An aspartate projects from a helix of the target, a bacterial DUF2203 domain-containing protein, into the face of a 90-residue helical minibinder. The site around it runs along the target's helices and onto neighboring strands, mixing charged side chains with nonpolar patches.

Target sequence: MSKKRFTLTEARSLLPEVRRITAEASRTVDALVREIQSVSEDDSRRKALDREYAREVRTWAETIVALGCEVKGVFLVDFDNGQGYYCWKWPETDVDHFHGYEEGFGGRLRIN

Starting binder sequence: MTLKEFLEIVKNRQFREFIKVELEELAPEAIKLIRKLKKKGLSKEEIFKKLKSRFSFFEAFLAEFSGTPGAEEFYDSFLRNLVEEVFEER

All structures and binding effects described here come from computation, not measurement. In the starting design, Ser56, Phe57 and Ala60 of binder helix 3 gather around that aspartate, Asp50, while binder Glu64 and Phe65 meet target Arg58. Binder helix 2 faces the strands. Each round makes one replacement in the current lead, the best design so far, and is judged against it.

Round 1 tests Phe18Lys in binder helix 2, where the phenylalanine lies against target Val71, Gly73 and Val74. Predicted affinity decreases, and the starting design remains the lead. The variant cannot be placed on the target with confidence, so its contacts are unknown. A flexible, charged lysine is probably a poor substitute for a ring covering nonpolar strand surface.

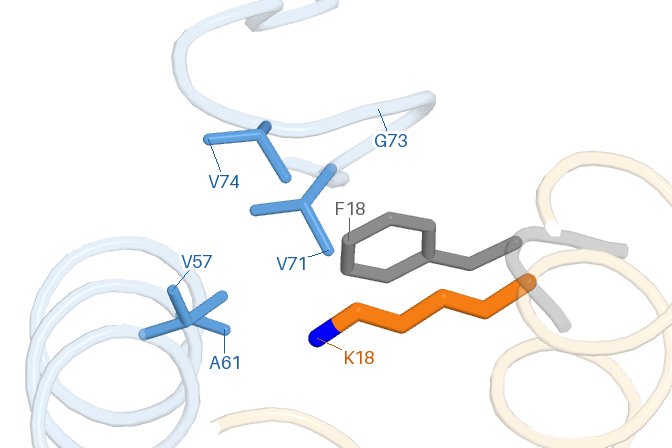
Phe18Lys laid onto the earlier design's pose, with the old side chain gray, the new one orange, and target Val57, Ala61, Val71, Gly73 and Val74 blue. Each close-up shows one of several predicted models, with close polar atoms joined by dashes; only those that persist from model to model count as bonds in the text.

Round 2 makes Phe57Tyr in helix 3. The phenylalanine rests on target Asp50 and shares a backbone hydrogen bond with it. Predicted affinity increases greatly, and the variant becomes the current lead. The tyrosine keeps the backbone bond and now nestles against target Val33, Ile36 and Tyr53. Its added hydroxyl has no evident hydrogen-bond partner, so the gain likely reflects better seating of the ring among these hydrophobic side chains.

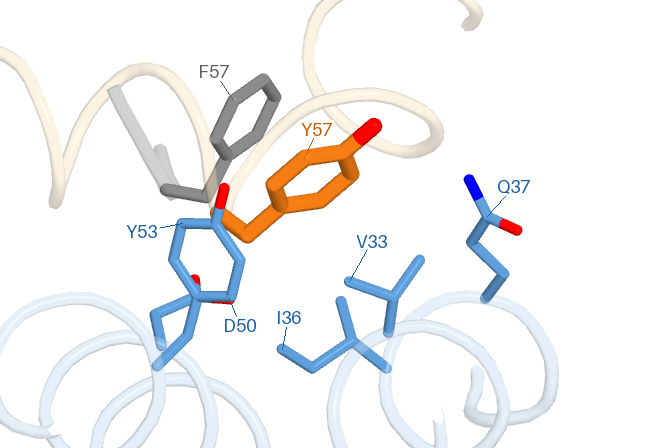
Phe57Tyr with target Val33, Ile36, Gln37, Asp50 and Tyr53.

In round 3, Glu22Phe replaces a helix 2 glutamate that contacts target Gly73 and Val74 and hydrogen-bonds to the Val74 backbone. The predicted effect is strongly negative, and the glutamate stays. The phenylalanine reaches target Tyr53 and Val74, but its ring cannot make the hydrogen bond. Nonpolar contact apparently does not compensate for leaving a backbone group of the strand without its partner.

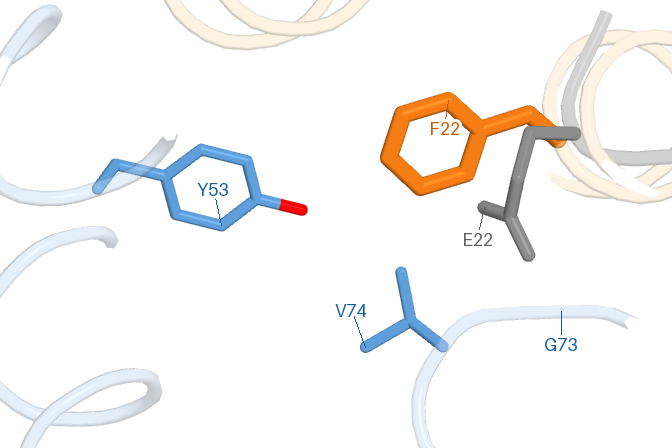
Glu22Phe with target Tyr53, Gly73 and Val74.

Round 4 introduces Val21Asn in helix 2, where the valine only grazes target Lys72 and Leu76. Predicted affinity is higher, and the replacement is carried forward. The asparagine hydrogen-bonds to the backbone of target Lys72, and binder Glu17 gains a salt bridge to the same lysine. An amide is well suited to pairing with exposed backbone, and this one may also steady the helix where the charges can meet.

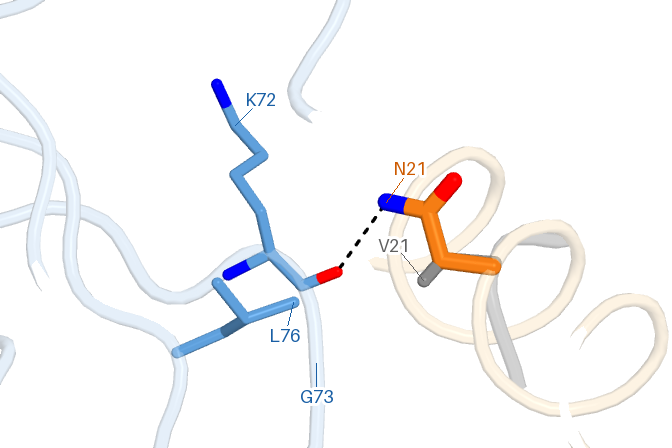
Val21Asn with target Lys72, Gly73 and Leu76.

Round 5 tries Arg54His in helix 3. The arginine leans on target Gln37 and has a backbone hydrogen bond with it. The predicted effect is positive, so His54 joins Tyr57 and Asn21 in the current lead. The histidine preserves both interactions and adds a side-chain hydrogen bond to Gln37. Its compact ring plausibly holds a nitrogen at a better distance from the glutamine than the long arginine does.

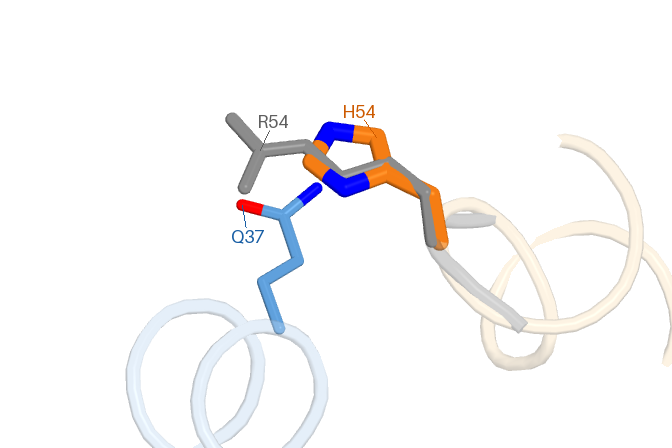
Arg54His beside target Gln37.

Round 6 examines Phe65Leu, farther along helix 3, where the ring covers target Val57 and Arg58. Predicted affinity is about the same, and the lead keeps phenylalanine. The leucine touches only Arg58. Elsewhere, binder Phe15 meets target Ala61 and Glu62, and binder Phe18 reaches target Val57, while binder His54 loses its hold on target Gln37. These gains and losses may roughly cancel.

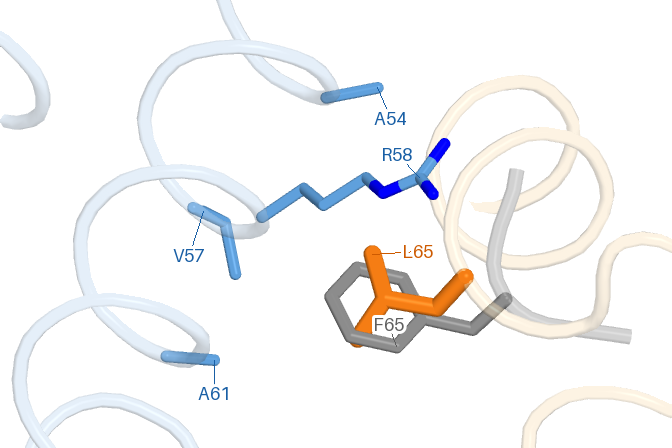
Phe65Leu with target Ala54, Val57, Arg58 and Ala61.

In round 7 the replacement is Gln14Glu in helix 2. This glutamine touches target Val65 in the starting design but has no consistent target contact in the current lead. The predicted effect is neutral, and the variant is not adopted. The glutamate likewise finds no lasting partner, which may be why adding a charge while keeping nearly the same shape matters so little.

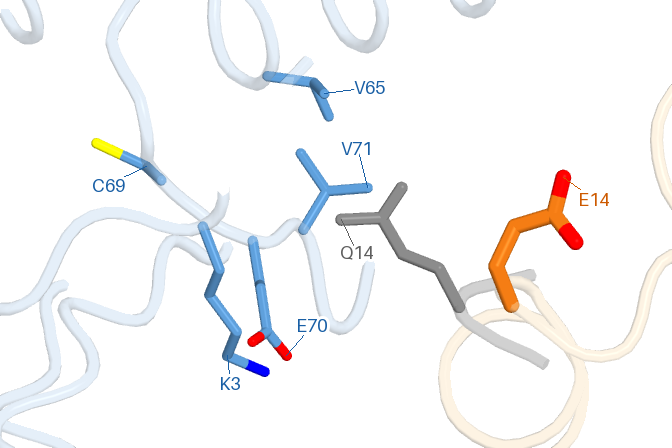
Gln14Glu with target Lys3, Val65, Cys69, Glu70 and Val71.

Round 8 takes the same unengaged glutamine and makes Gln14Leu. Predicted affinity is lower, and the lead stands. The leucine does not settle on the target either, and binder Ser56 loses its packing against target Arg46. An exposed hydrophobic side chain could subtly alter how the binder sits, but the local contacts offer no explanation.

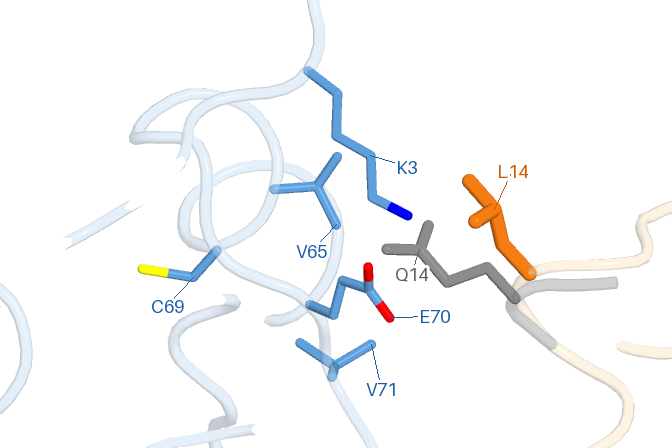
Gln14Leu with target Lys3, Val65, Cys69, Glu70 and Val71.

Round 9 tests His54Asn, replacing the helix 3 histidine that lies against target Gln37 and bonds to it through both backbone and side chain. Predicted affinity decreases, so histidine is retained. The asparagine loses Gln37 and merely brushes target Arg46. Binder Tyr57 trades packing with target Val33 for Asp50, binder Glu17 loses its salt bridge, and binder Ser56 no longer rests on Arg46, although binder Phe15 gains target Ala61. Asparagine may be too short to reach the glutamine that both arginine and histidine engage.

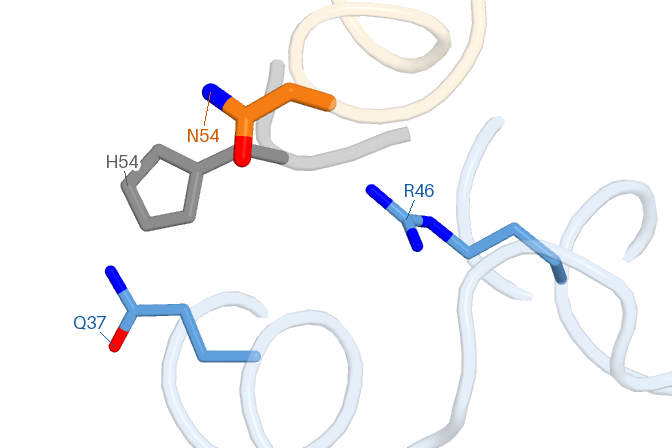
His54Asn with target Gln37 and Arg46.

Round 10 makes Phe18Asn in helix 2. In the current lead, this ring spreads across target Trp60 and the stretch from Val71 to Val74. Predicted affinity is much lower, and the variant is dropped. The asparagine touches target Lys72 and Gly73 and hydrogen-bonds to the Gly73 backbone, but leaves the tryptophan and valines. Binder Glu17 also parts from Lys72 and binder Ser56 loses packing with target Arg46, while binder Phe61 picks up target Val74. Together with the lysine result, this suggests that the patch needs hydrophobic bulk that a new hydrogen bond cannot replace.

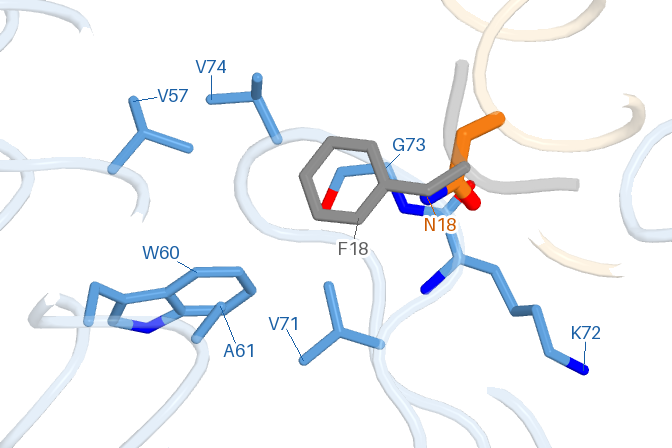
Phe18Asn with target Val57, Trp60, Ala61 and Val71 through Val74.

Round 11 turns to Lys49Met in helix 3, where the lysine makes only glancing contact with target Glu41. Predicted affinity is essentially unchanged, as is the lead. The methionine has no stable contact with the target. The lysine's attraction to this loop glutamate is probably too loose and exposed to water to be missed.

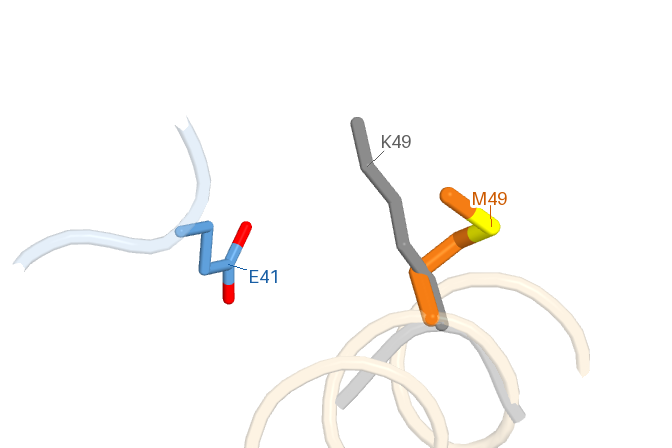
Lys49Met near target Glu41.

In round 12, Lys49Arg replaces the same lysine at the fringe of target Glu41. The predicted effect is negligible, and lysine stays. The arginine keeps the positive charge but also just skims the glutamate. Since neither removing the charge nor extending its reach matters, the position appears peripheral.

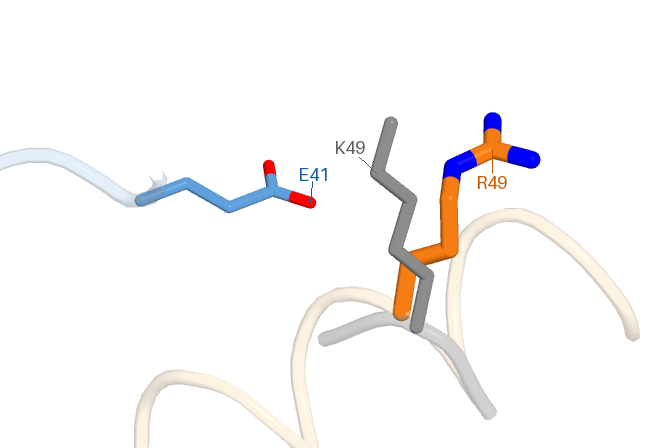
Lys49Arg near target Glu41.

Round 13 tries Glu25Gln in helix 2, where the glutamate lightly touches target Lys89. Predicted affinity holds about level, and the replacement is not kept. The glutamine instead makes faint contact with target Leu76. The opposite charges of the original pair seem to contribute little without a formed salt bridge.

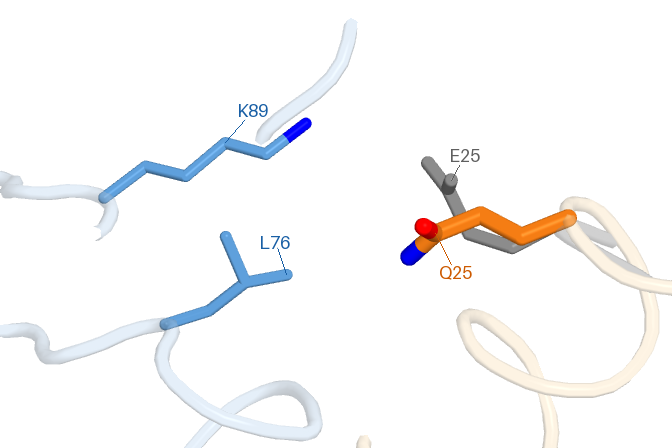
Glu25Gln with target Leu76 and Lys89.

Round 14 introduces Gln14His at the helix 2 glutamine that lacks a regular target partner. The predicted effect is negative, and glutamine remains. The histidine forms no persistent contact, so the interface does not account for the loss. With glutamate tolerated and leucine and histidine disfavored, the position may prefer a slender, flexible polar side chain.

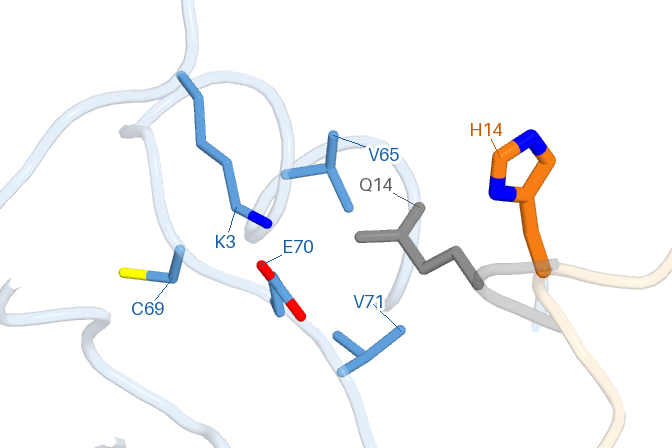
Gln14His with target Lys3, Val65, Cys69, Glu70 and Val71.

Round 15 examines Glu22Ile in helix 2, where the glutamate still sits on target Gly73 and Val74 and bonds to the Val74 backbone. Predicted affinity decreases sharply, and the lead is unaltered. The isoleucine scarcely reaches either residue. Binder His54 loses its hydrogen bonds to target Gln37 and binder Ser56 its packing with target Arg46, while binder Phe15 gains target Ala61 and binder Phe18 and Phe61 gain target Val57. Losing the polar anchor on the strand probably lets the binder shift, at a cost the new packing does not repay.

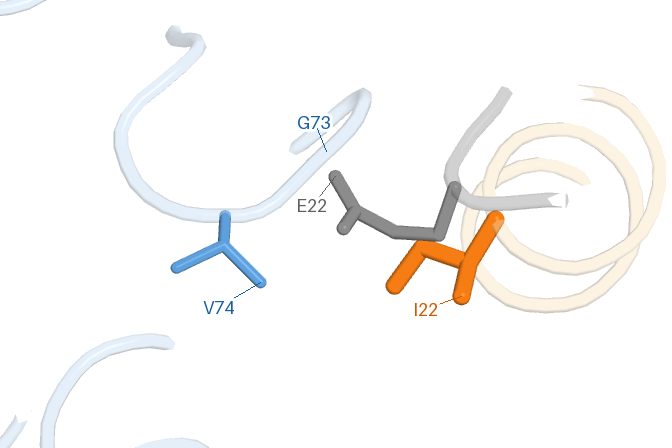
Glu22Ile with target Gly73 and Val74.

Round 16 applies Glu22Phe again, now in a lead that includes Asn21 and His54, with the glutamate making the same strand contacts. Predicted affinity is lower, and the variant is set aside. This time the ring finds no steady place on the target. Binder Ser53 loses its contacts with target Glu41 and Arg46, binder His54 gives up its backbone bond with target Gln37 and bonds to Glu41, and binder Phe15 meets target Ala61 and Glu62. The missing bond to the target Val74 backbone, common to every replacement here, is the likeliest cause.

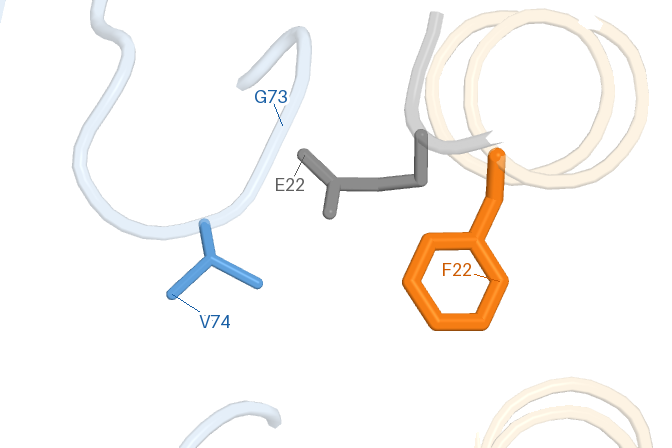
Glu22Phe with target Gly73 and Val74.

In round 17, Glu25Ile replaces the helix 2 glutamate that lies just within reach of target Lys89. There is no appreciable change in predicted affinity, and glutamate is kept. The isoleucine makes no sustained target contact. Charged, neutral polar and nonpolar side chains thus fare alike, as expected at the rim of an interface.

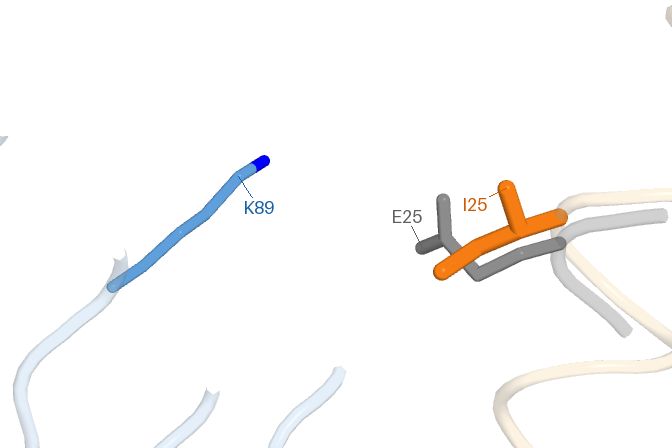
Glu25Ile near target Lys89.

Round 18 tests Ser56Thr in helix 3. The serine hydrogen-bonds to target Arg46 and Asp50 and fits against the arginine. The predicted effect is large and negative, so serine stays. The threonine keeps the bond to Asp50 but loses both the bond and the packing with Arg46. Its extra methyl group may crowd the site or turn the hydroxyl so that it cannot serve both partners.

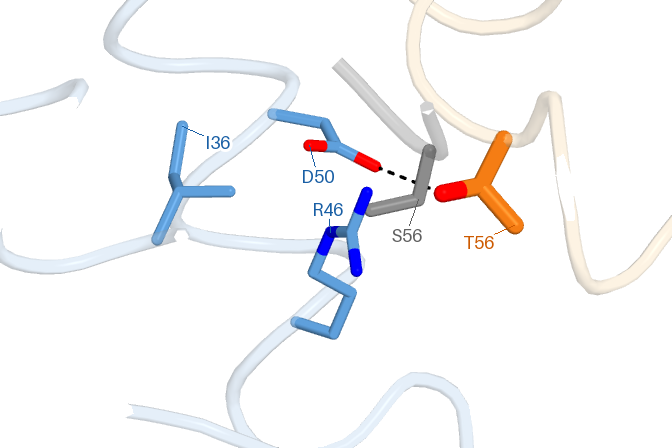
Ser56Thr with target Ile36, Arg46 and Asp50.

The best design overall carries Val21Asn, Arg54His and Phe57Tyr. Its predicted affinity is much higher than that of the starting design, and its interface is modelled with confidence.

Final binder sequence: MTLKEFLEIVKNRQFREFIKNELEELAPEAIKLIRKLKKKGLSKEEIFKKLKSHFSYFEAFLAEFSGTPGAEEFYDSFLRNLVEEVFEER

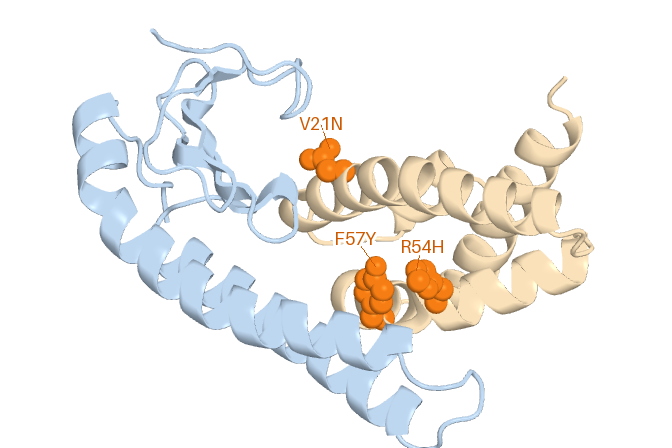
The whole final complex, with the target pale blue, the binder pale orange and the side chains that differ from the start as orange spheres.

On the target's strands, the predictions favor a hydrophobic ring flanked by polar groups that pair with backbone. Binder Phe18 covers target Trp60 and Val71 through Val74, binder Asn21 and Glu22 bond to the backbone of target Lys72 and Val74, respectively, and binder Glu17 pairs with the charge of Lys72. On the target's helices, they favor tyrosine at binder position 57 against target Val33, Ile36 and Tyr53, histidine at 54 for target Gln37, and a small serine at 56 bridging target Arg46 and Asp50. Salt bridges from binder Lys50 and Glu64 to target Glu41 and Arg58 also appear in the model, though their contributions are untested.

Binder positions 25, 49 and 65 tolerate the replacements tried without predicted gain. The changes to avoid, according to the predictions, are a polar or charged residue at 18, a hydrophobic one at 22, the shorter asparagine at 54, the branched threonine at 56, and leucine or histidine at 14.